The target is a bacterial MIP18 family-like domain-containing protein.

Target sequence: MSGIASAMRPLSRDCDAVTVPNGEKVVLSEGDKVRVVQELGGSFTVKTDYGNLMRVDGMDADALGRELPKELADKIARDAERAKGPFSMEYVEEALQEVYDPEIPVSIVELGLVYRVEEVILDDGRRRIEIDMTMTAPGCGMGDVLTGDAKKATEAVPGVDEAEVQLVFSPPWGAHMMSDAVKLELGLL

Starting minibinder sequence: MKVGEATAYDKDGREVFDVDIDREDDGLYTATIYLTDEDGEKDFIGYLEAMTLADLIIFLILKMHYFAKDYPIASLVINAGDYNLTVDLKKYN

The predicted pose of the binder on its target:
């Protein structure tokens, strides 16, 4: 008996989801049966009873009968404390460290996907964060999901009014761009 | 076009994951990951893409290390292109 499969369970409410690997936004309905197959980077991967693989945001854990992922709970508490004080670009850098590739269980920072992060103060005094990032493979359907995750994580930082995230493919990504910690884990150092 | 395969095994040598490794018409390498149940039925559970076979294999190893947290896998055997590897996953459980 594999310890792998959780039981199919009905959703306790509607929740948003994204198809894997195509990146299509859908709404799963209360009562739809799903099985959680992986928790990845504060999100859940679920399998529907009609065979589709979906990603569900960790903030919707209650719809799945699951506890809020610890990573997300820690982030929420940290942001609440930071909202009491002045903005720092270090907060943006840390938020990006907590954004994971949809399928590869390594943060986009550790994977070497983030090429530029820049603070821009707009004419009206609002703070925009500009991000250039890449993907490990161009043309993947999950590009909008990944840039959306980076945008959402950055805009959640207290003191950030908006984020602009742009996919760039020059220079092309390569495995040498991964952090030393990841390279060491794989024996590449 | 199929360029190889990989299989993840539990400590008793039973197949847990089956992986098809392909090169697509656009030149990308893909890994399609199936969970194998007790009856041998394959259930699509994951998907990876990379520009090179070497990068795809790196991503597959990373993915399997993460799966080892939730699934009883002990090894990963990869046979694709010139790569013939066995990865010990017990170290990361």
């Amino acid at each position: 008996m594999s310890g792998i499969a959780s039981a199919m369970r009905p959703l306790s409410r509607d929740c948003d989801a994204v198809t894997v690997p195509n990146g299509e936004k859908v709404v799963l309905s209360e009562g739809d049966k799903v099985r959680v197959v992986q928790e990845l980077g504060g999100s859940f991967t679920v399998k529907t009873d009609y065979g589709n693989l979906m990603r569900v945001d960790g903030m919707d854990a209650d719809a799945l009968g699951r506890e809020l992922p610890k990573e997300l709970a820690d982030k929420i508490a940290r942001d609440a404390e930071r909202a009491k004080g002045p903005f720092s670009m270090e907060y943006v850098e840390e938020a990006l460290q907590e954004v994971y590739d949809p399928e590869i269980p390594v943060s986009i920072v550790e994977l070497g996907l983030v090429y530029r992060v820049e603070e821009v103060i707009l004419d009206d005094g609002r703070r925009r964060i500009e991000i250039d990032m890449t993907m490990t493979a161009p043309g993947c359907g999950m590009g909008d999901v990944l840039t959306g995750d980076a945008k959402k994580a950055t805009e959640a930082v207290p003191g950030v009014d908006e984020a602009e995230v742009q996919l760039v493919f020059s220079p092309p990504w390569g495995a040498h761009m991964m952090s030393d910690a990841v390279k060491l884990e794989l024996g590449l150092l | 076009m199929k360029v190889g395969e990989a299989t993840a095994y539990d400590k008793d040598g039973r197949e847990v994951f089956d992986v098809d490794i392909d090169r697509e018409d656009d030149g990308l390498y893909t890994a399609t990951i199936y969970l194998t149940d007790e009856d041998g039925e394959k259930d699509f559970i994951g998907y990876l893409e990379a520009m090179t076979l070497a990068d795809l294999i790196i991503f597959l190893i990373l993915k399997m290390h993460y799966f080892a947290k939730d699934y009883p896998i002990a090894s990963l055997v990869i046979n694709a292109g010139d790569y013939n590897l066995t990865v010990d996953l017990k170290k990361y459980n």

All structures and effects on binding described here come from a predictive model, and none from laboratory measurement.

The first variant carries R14->V, which, per the prediction, appears to be neutral for binding. Position 14 lies on the binder's second strand, where neither arginine nor valine keeps a lasting contact with the target. The starting design remains the current lead.

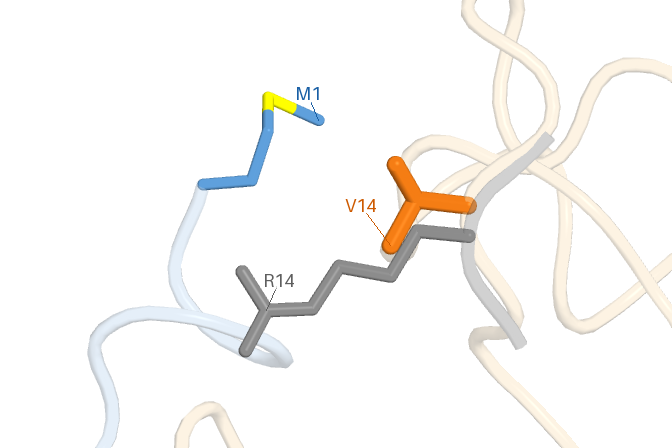
R14->V is shown with target M1, with the old side chain in gray, the new one in orange and the target residue in blue. The close-ups each come from a single predicted structure, whose polar contacts are dashed; only those that persist from model to model count as bonds in the text.

Once R14->E is in the sequence, predicted affinity is about the same. Glutamate also finds no stable partner on the target. Since the charge can be either removed or reversed, this position probably contributes little to binding, and R14 stays.

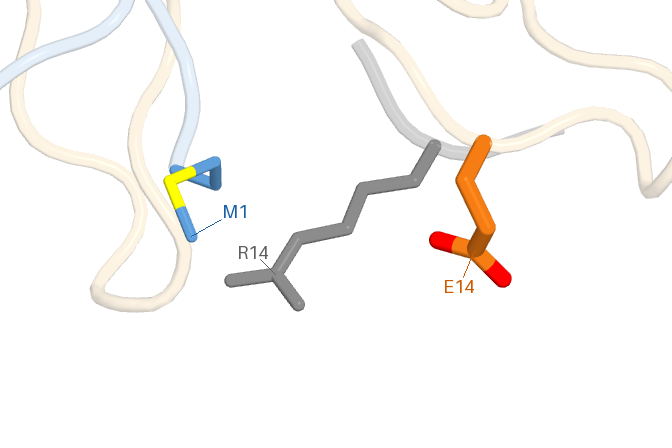
R14->E is shown with target M1.

The computed verdict on Y66->M is reduced binding. From the binder's helix, tyrosine rests against target Q38, L40 and P105 and hydrogen bonds to the backbone of target E39. Methionine keeps only the P105 contact. A new contact between binder I58 and target L188 apparently cannot make up for the missing ring and its hydroxyl, so Y66 is retained.

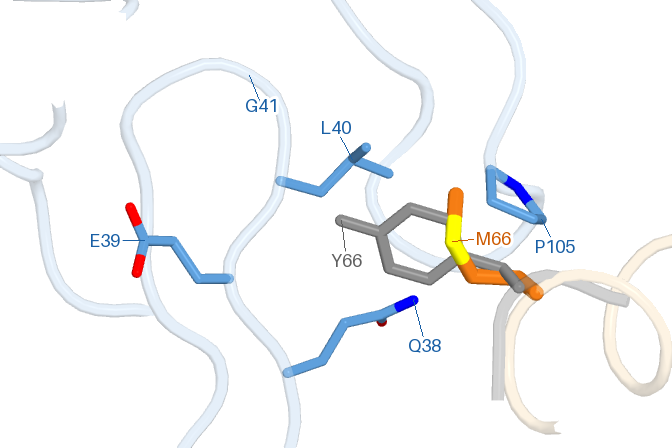
Y66->M is shown among target Q38, E39, L40 and P105.

There is reason to expect that G46->A + E49->I makes binding stronger. Both positions lie on the binder's fourth strand. Glycine grazes target L53 and E103, and alanine only L53, while position 49 lightly brushes target T136, A137 and C140 before and after. These faint contacts do not explain the gain. Alanine may steady the backbone, and beta-branched isoleucine generally suits strands, but neither can be credited alone. Both enter the current lead.

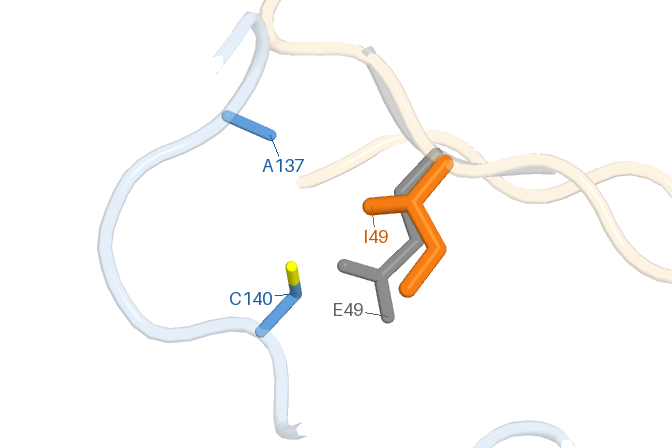
E49->I is shown beside target A137 and C140.

In the model, L62->I appears to make little difference to binding. Leucine on the binder's helix nestles against target P105, V106, V182 and L186. Isoleucine gives up V182 and picks up I104, which looks like an even trade between side chains of equal size within one hydrophobic patch. The current lead keeps L62.

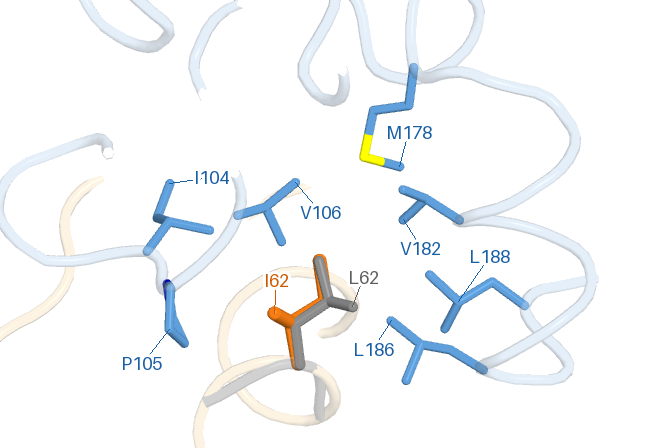
L62->I is shown among target I104, P105, V106, V182 and L186.

With D55->V in the sequence, affinity is predicted to be far lower. The aspartate sits early in the binder's helix and only skims target W173 and A175. With valine, the model cannot place the binder reliably, so there are no new contacts to interpret. Aspartate often stabilizes the first turn of a helix, and that role may be what is lost. D55 stays.

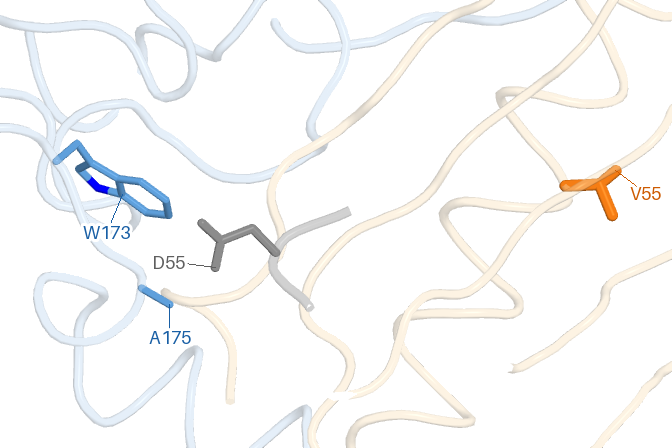
D55->V is overlaid on the earlier design's pose, near target W173 and A175.

For F44->Y, the predicted verdict is improved binding. Either residue on the binder's fourth strand makes a backbone hydrogen bond to target K47 and lays its ring against target L53, so the local contacts do not reveal what the hydroxyl adds. Elsewhere, binder Y71 regains a contact with target I4 that the starting design had, which may contribute. Y44 joins A46 and I49 in the current lead.

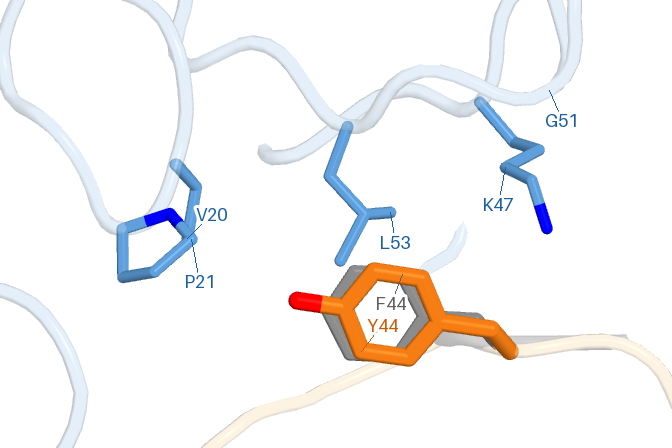
F44->Y is shown with target V20, P21, K47 and L53.

Y44->E + D55->L can be expected to weaken binding. Glutamate preserves the backbone hydrogen bond to target K47, which needs no particular side chain, but loses the ring's contact with target L53. Leucine at 55 settles against target W173. Elsewhere, binder D43 gains packing against target K47, binder I58 shifts from target M178 to L188, and binder I61 loses target L186. Either replacement could be responsible for the decline, and neither is kept.

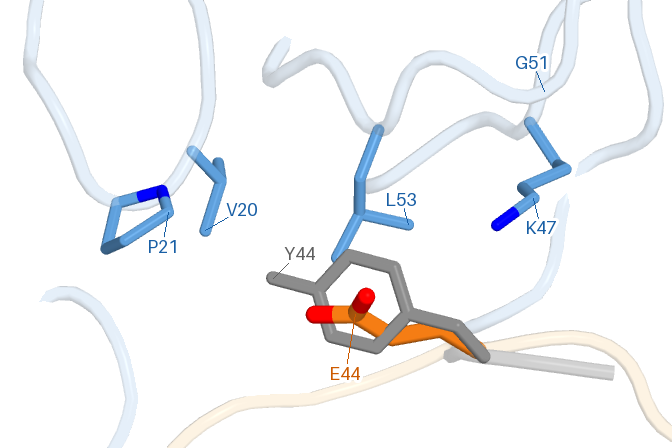
Y44->E is shown with target V20, P21, K47 and L53.

Per the prediction, D55->F appears to compromise binding severely. The aspartate's glancing contact with target W173 and A175 gives way to a complex with no dependable arrangement. Valine, leucine and phenylalanine have now each appeared here in poorer variants, although leucine came with another replacement and cost less. This suggests that the small, charged residue is worth more than added hydrophobic surface, and D55 is retained.

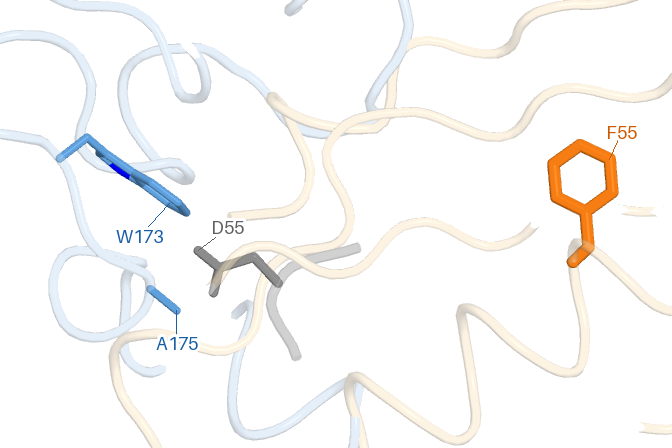
D55->F is overlaid on the earlier design's pose, near target W173 and A175.

Once L62->G is introduced, modelled affinity falls sharply. Glycine has no side chain to reach target P105, V106, V182 and L186, and the binder's placement becomes uncertain. The replacement probably both empties a hydrophobic part of the interface and loosens the helix, since glycine favors a flexible backbone. It is discarded.

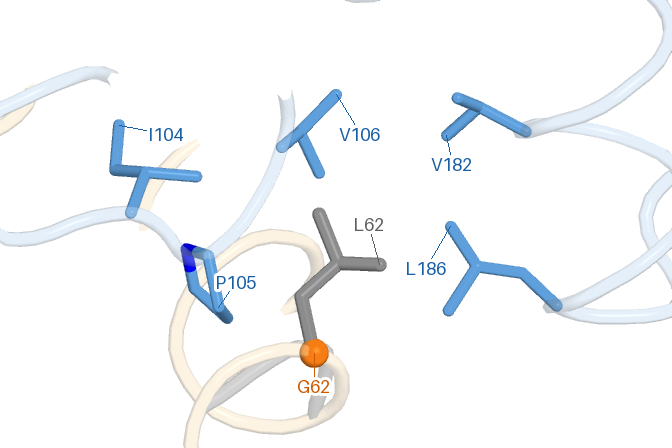
L62->G is overlaid on the earlier design's pose, among target I104, P105, V106, V182 and L186.

The model's verdict on I61->R is improved binding. Isoleucine on the binder's helix leans against target L186. Arginine preserves that contact and adds a hydrogen bond to the same residue's backbone, while binder I58 gains a contact with target L188. Arginine plausibly suits this spot because its long hydrocarbon stem can lie against a leucine while its tip donates a hydrogen bond. R61 becomes part of the current lead.

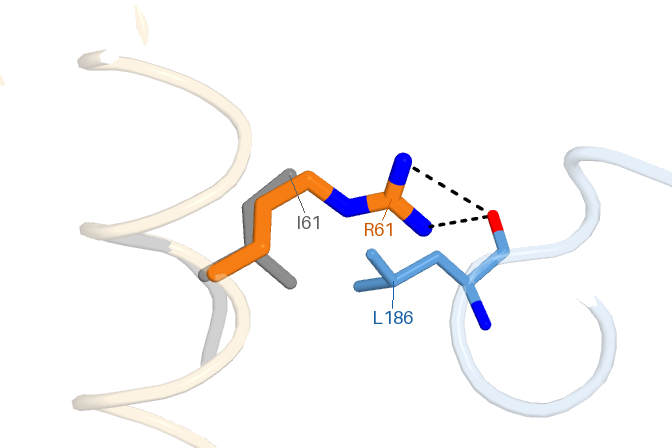
I61->R is shown beside target L186.

There is reason to expect that I58->F makes binding much weaker. Isoleucine on the binder's helix fits against target M178 and L188. Phenylalanine touches both and also reaches target L186, but binder R61 loses its packing against that residue. The larger ring may crowd its neighbor, a reminder that reaching more of the target need not mean fitting it better. I58 stays.

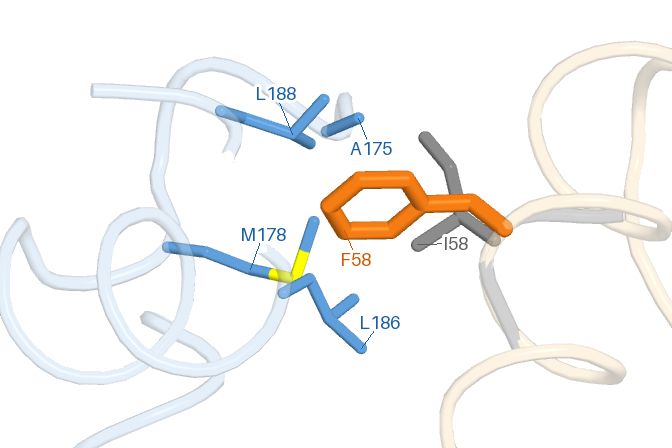
I58->F is shown among target A175, M178, L186 and L188.

According to the model, I58->L appears to be neutral. Leucine keeps target L188 and exchanges target M178 for L186, without costing binder R61 its packing. Set beside phenylalanine, this suggests that the site tolerates a change of branching more readily than extra bulk. The current lead is unchanged.

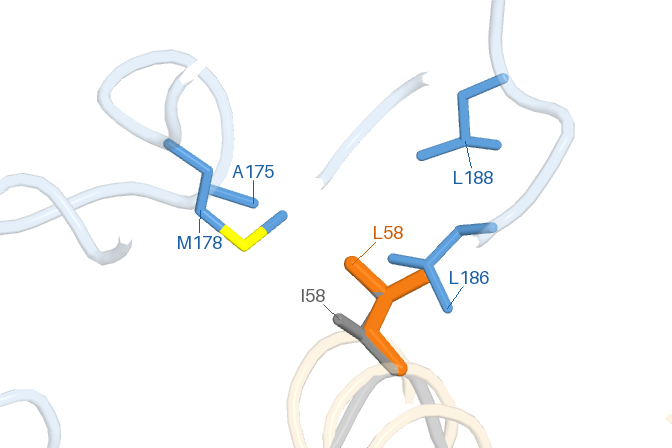
I58->L is shown among target A175, M178, L186 and L188.

With Y66->F in place, computed affinity stays about level. The hydrogen bond to the backbone of target E39 goes with the hydroxyl, but the ring still covers target L40 and P105 and also meets Q38. Methionine lost the same bond along with much of the packing and fared worse, so the aromatic ring is probably the important feature. The current lead keeps Y66.

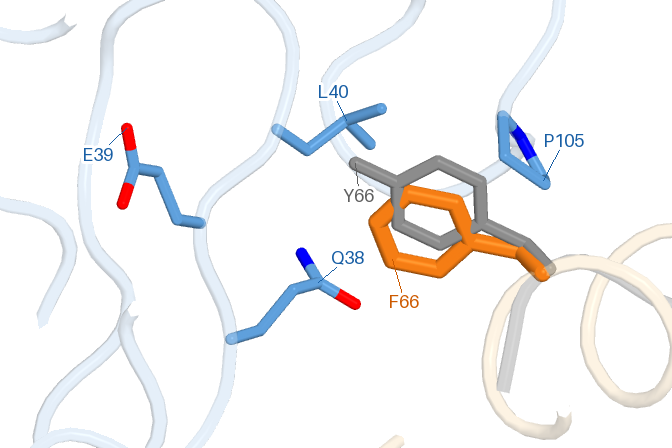
Y66->F is shown among target Q38, E39, L40 and P105.

The predicted verdict on A50->G is greatly reduced binding. Both residues, on the binder's fourth strand, make only marginal contact with target A137, yet the interface shifts around them. Binder M51 loses target A137 and P138, and binder K63 loses its hydrogen bond to target Q38. Binder Y47 and L62 gain contacts with target V20 and I104 respectively, and binder I49 gains a backbone hydrogen bond to target E103, but these do not compensate. Alanine may help hold the strand and the following loop in shape, and it is retained.

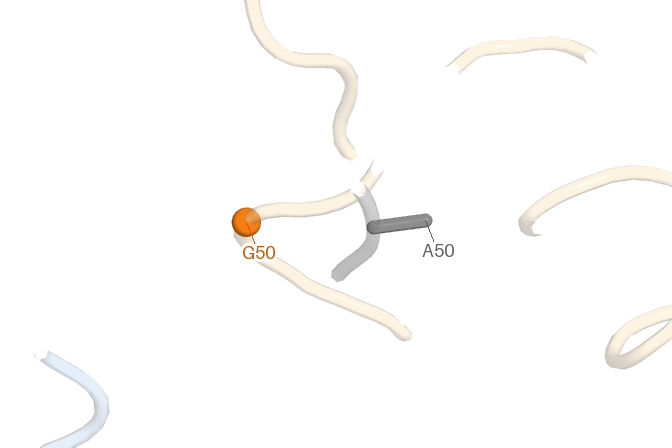
A50->G is shown with the old binder overlaid on the new pose and no target residue near enough to draw.

L62->M is expected to make binding weaker. Methionine keeps target V106 and L186 but trades P105 and V182 for M178. At the same time, binder I58 loses target M178, and binder R61 no longer lies against target L186. The longer, unbranched chain may intrude on its neighbors in a way that leucine and isoleucine do not. L62 stays.

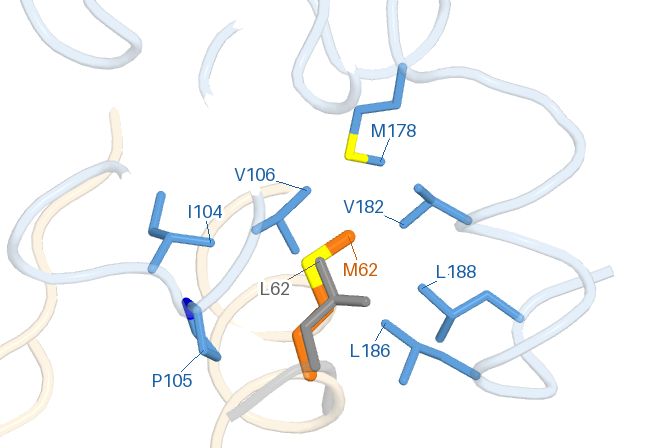
L62->M is shown among target P105, V106, M178, V182 and L186.

Per the prediction, K91->A appears to leave binding much as it was. Neither residue in this binder loop holds a persistent contact with the target. Binder I58 loses its contact with target L188, with no evident cost. The replacement is not carried forward.

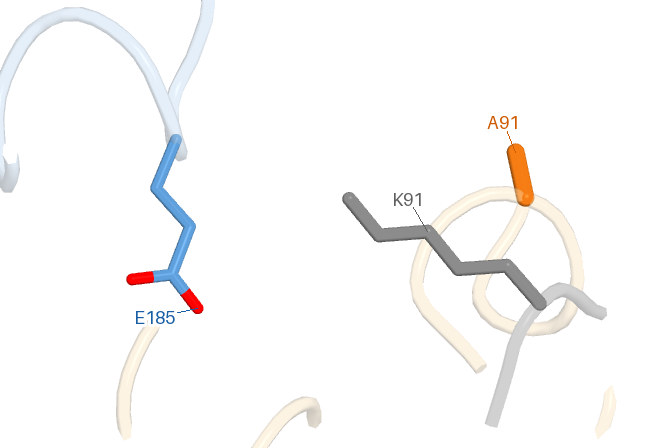
K91->A is shown with target E185.

Once D26->N is in the sequence, predicted affinity is essentially unchanged. This binder loop position has no regular partner on the target, with or without its charge. The contact between binder Y71 and target I4 drops away, which suggests that it is not decisive by itself. D26 is kept.

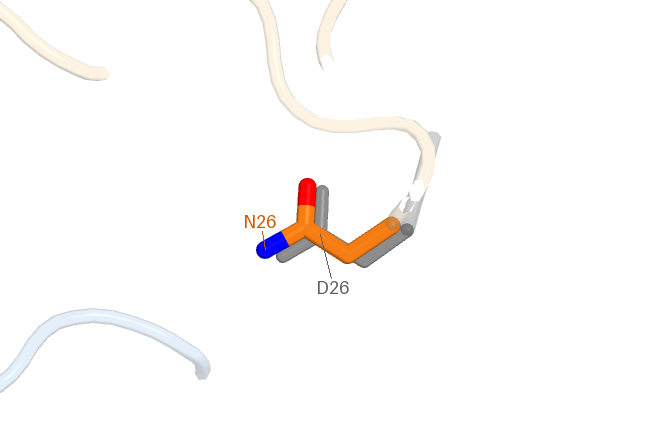
D26->N is shown with no target residue near enough to draw.

The best design overall carries F44->Y + G46->A + E49->I + I61->R. It is predicted to bind far better than the starting design, and its interface is modelled with confidence.

Final sequence: MKVGEATAYDKDGREVFDVDIDREDDGLYTATIYLTDEDGEKDYIAYLIAMTLADLIIFLRLKMHYFAKDYPIASLVINAGDYNLTVDLKKYN

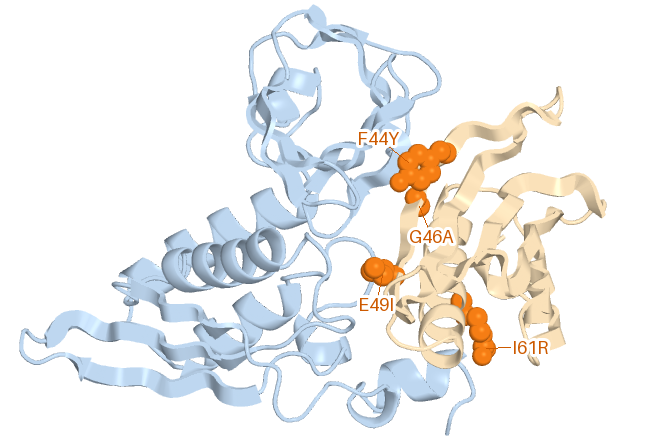
The whole complex is shown with the target in pale blue, the binder in pale orange and the side chains that differ from the start as orange spheres.

The predictions favor a binder that meets this target with its fourth strand and its helix together. On the strand, binder D43 forms salt bridges with target R35 and K47, and position 44 combines a backbone hydrogen bond to K47 with a ring against target L53, tyrosine being preferred to phenylalanine. Binder I45, Y47, L48 and I49 lie against target V37, P21, E103 and C140 respectively, and M51 in the next loop covers target A137 and P138. Binder A46 and I49 are supported only as a pair.

On the helix, the predictions favor medium-sized, branched hydrophobic residues, leucine or isoleucine, at 58 and 62, facing the target surface formed by P105, V106, M178, V182, L186 and L188. They favor arginine at 61, which both touches target L186 and bonds to its backbone, and an aromatic ring at 66 over target L40 and P105. Binder F59 sits against target I104, T136 and W173, and binder K63 hydrogen bonds to target Q38 and the backbone of E103, although no variant tests these two positions.

The predictions argue against glycine at binder positions 50 and 62, methionine at 62 and 66, phenylalanine at 58, and hydrophobic replacements for D55. The replacements tried at 14, 26 and 91, which have no lasting target contact, offer little either way. A50 and D55 hardly touch the target, yet the predictions strongly favor keeping both, possibly because they support the shape of the binding surface.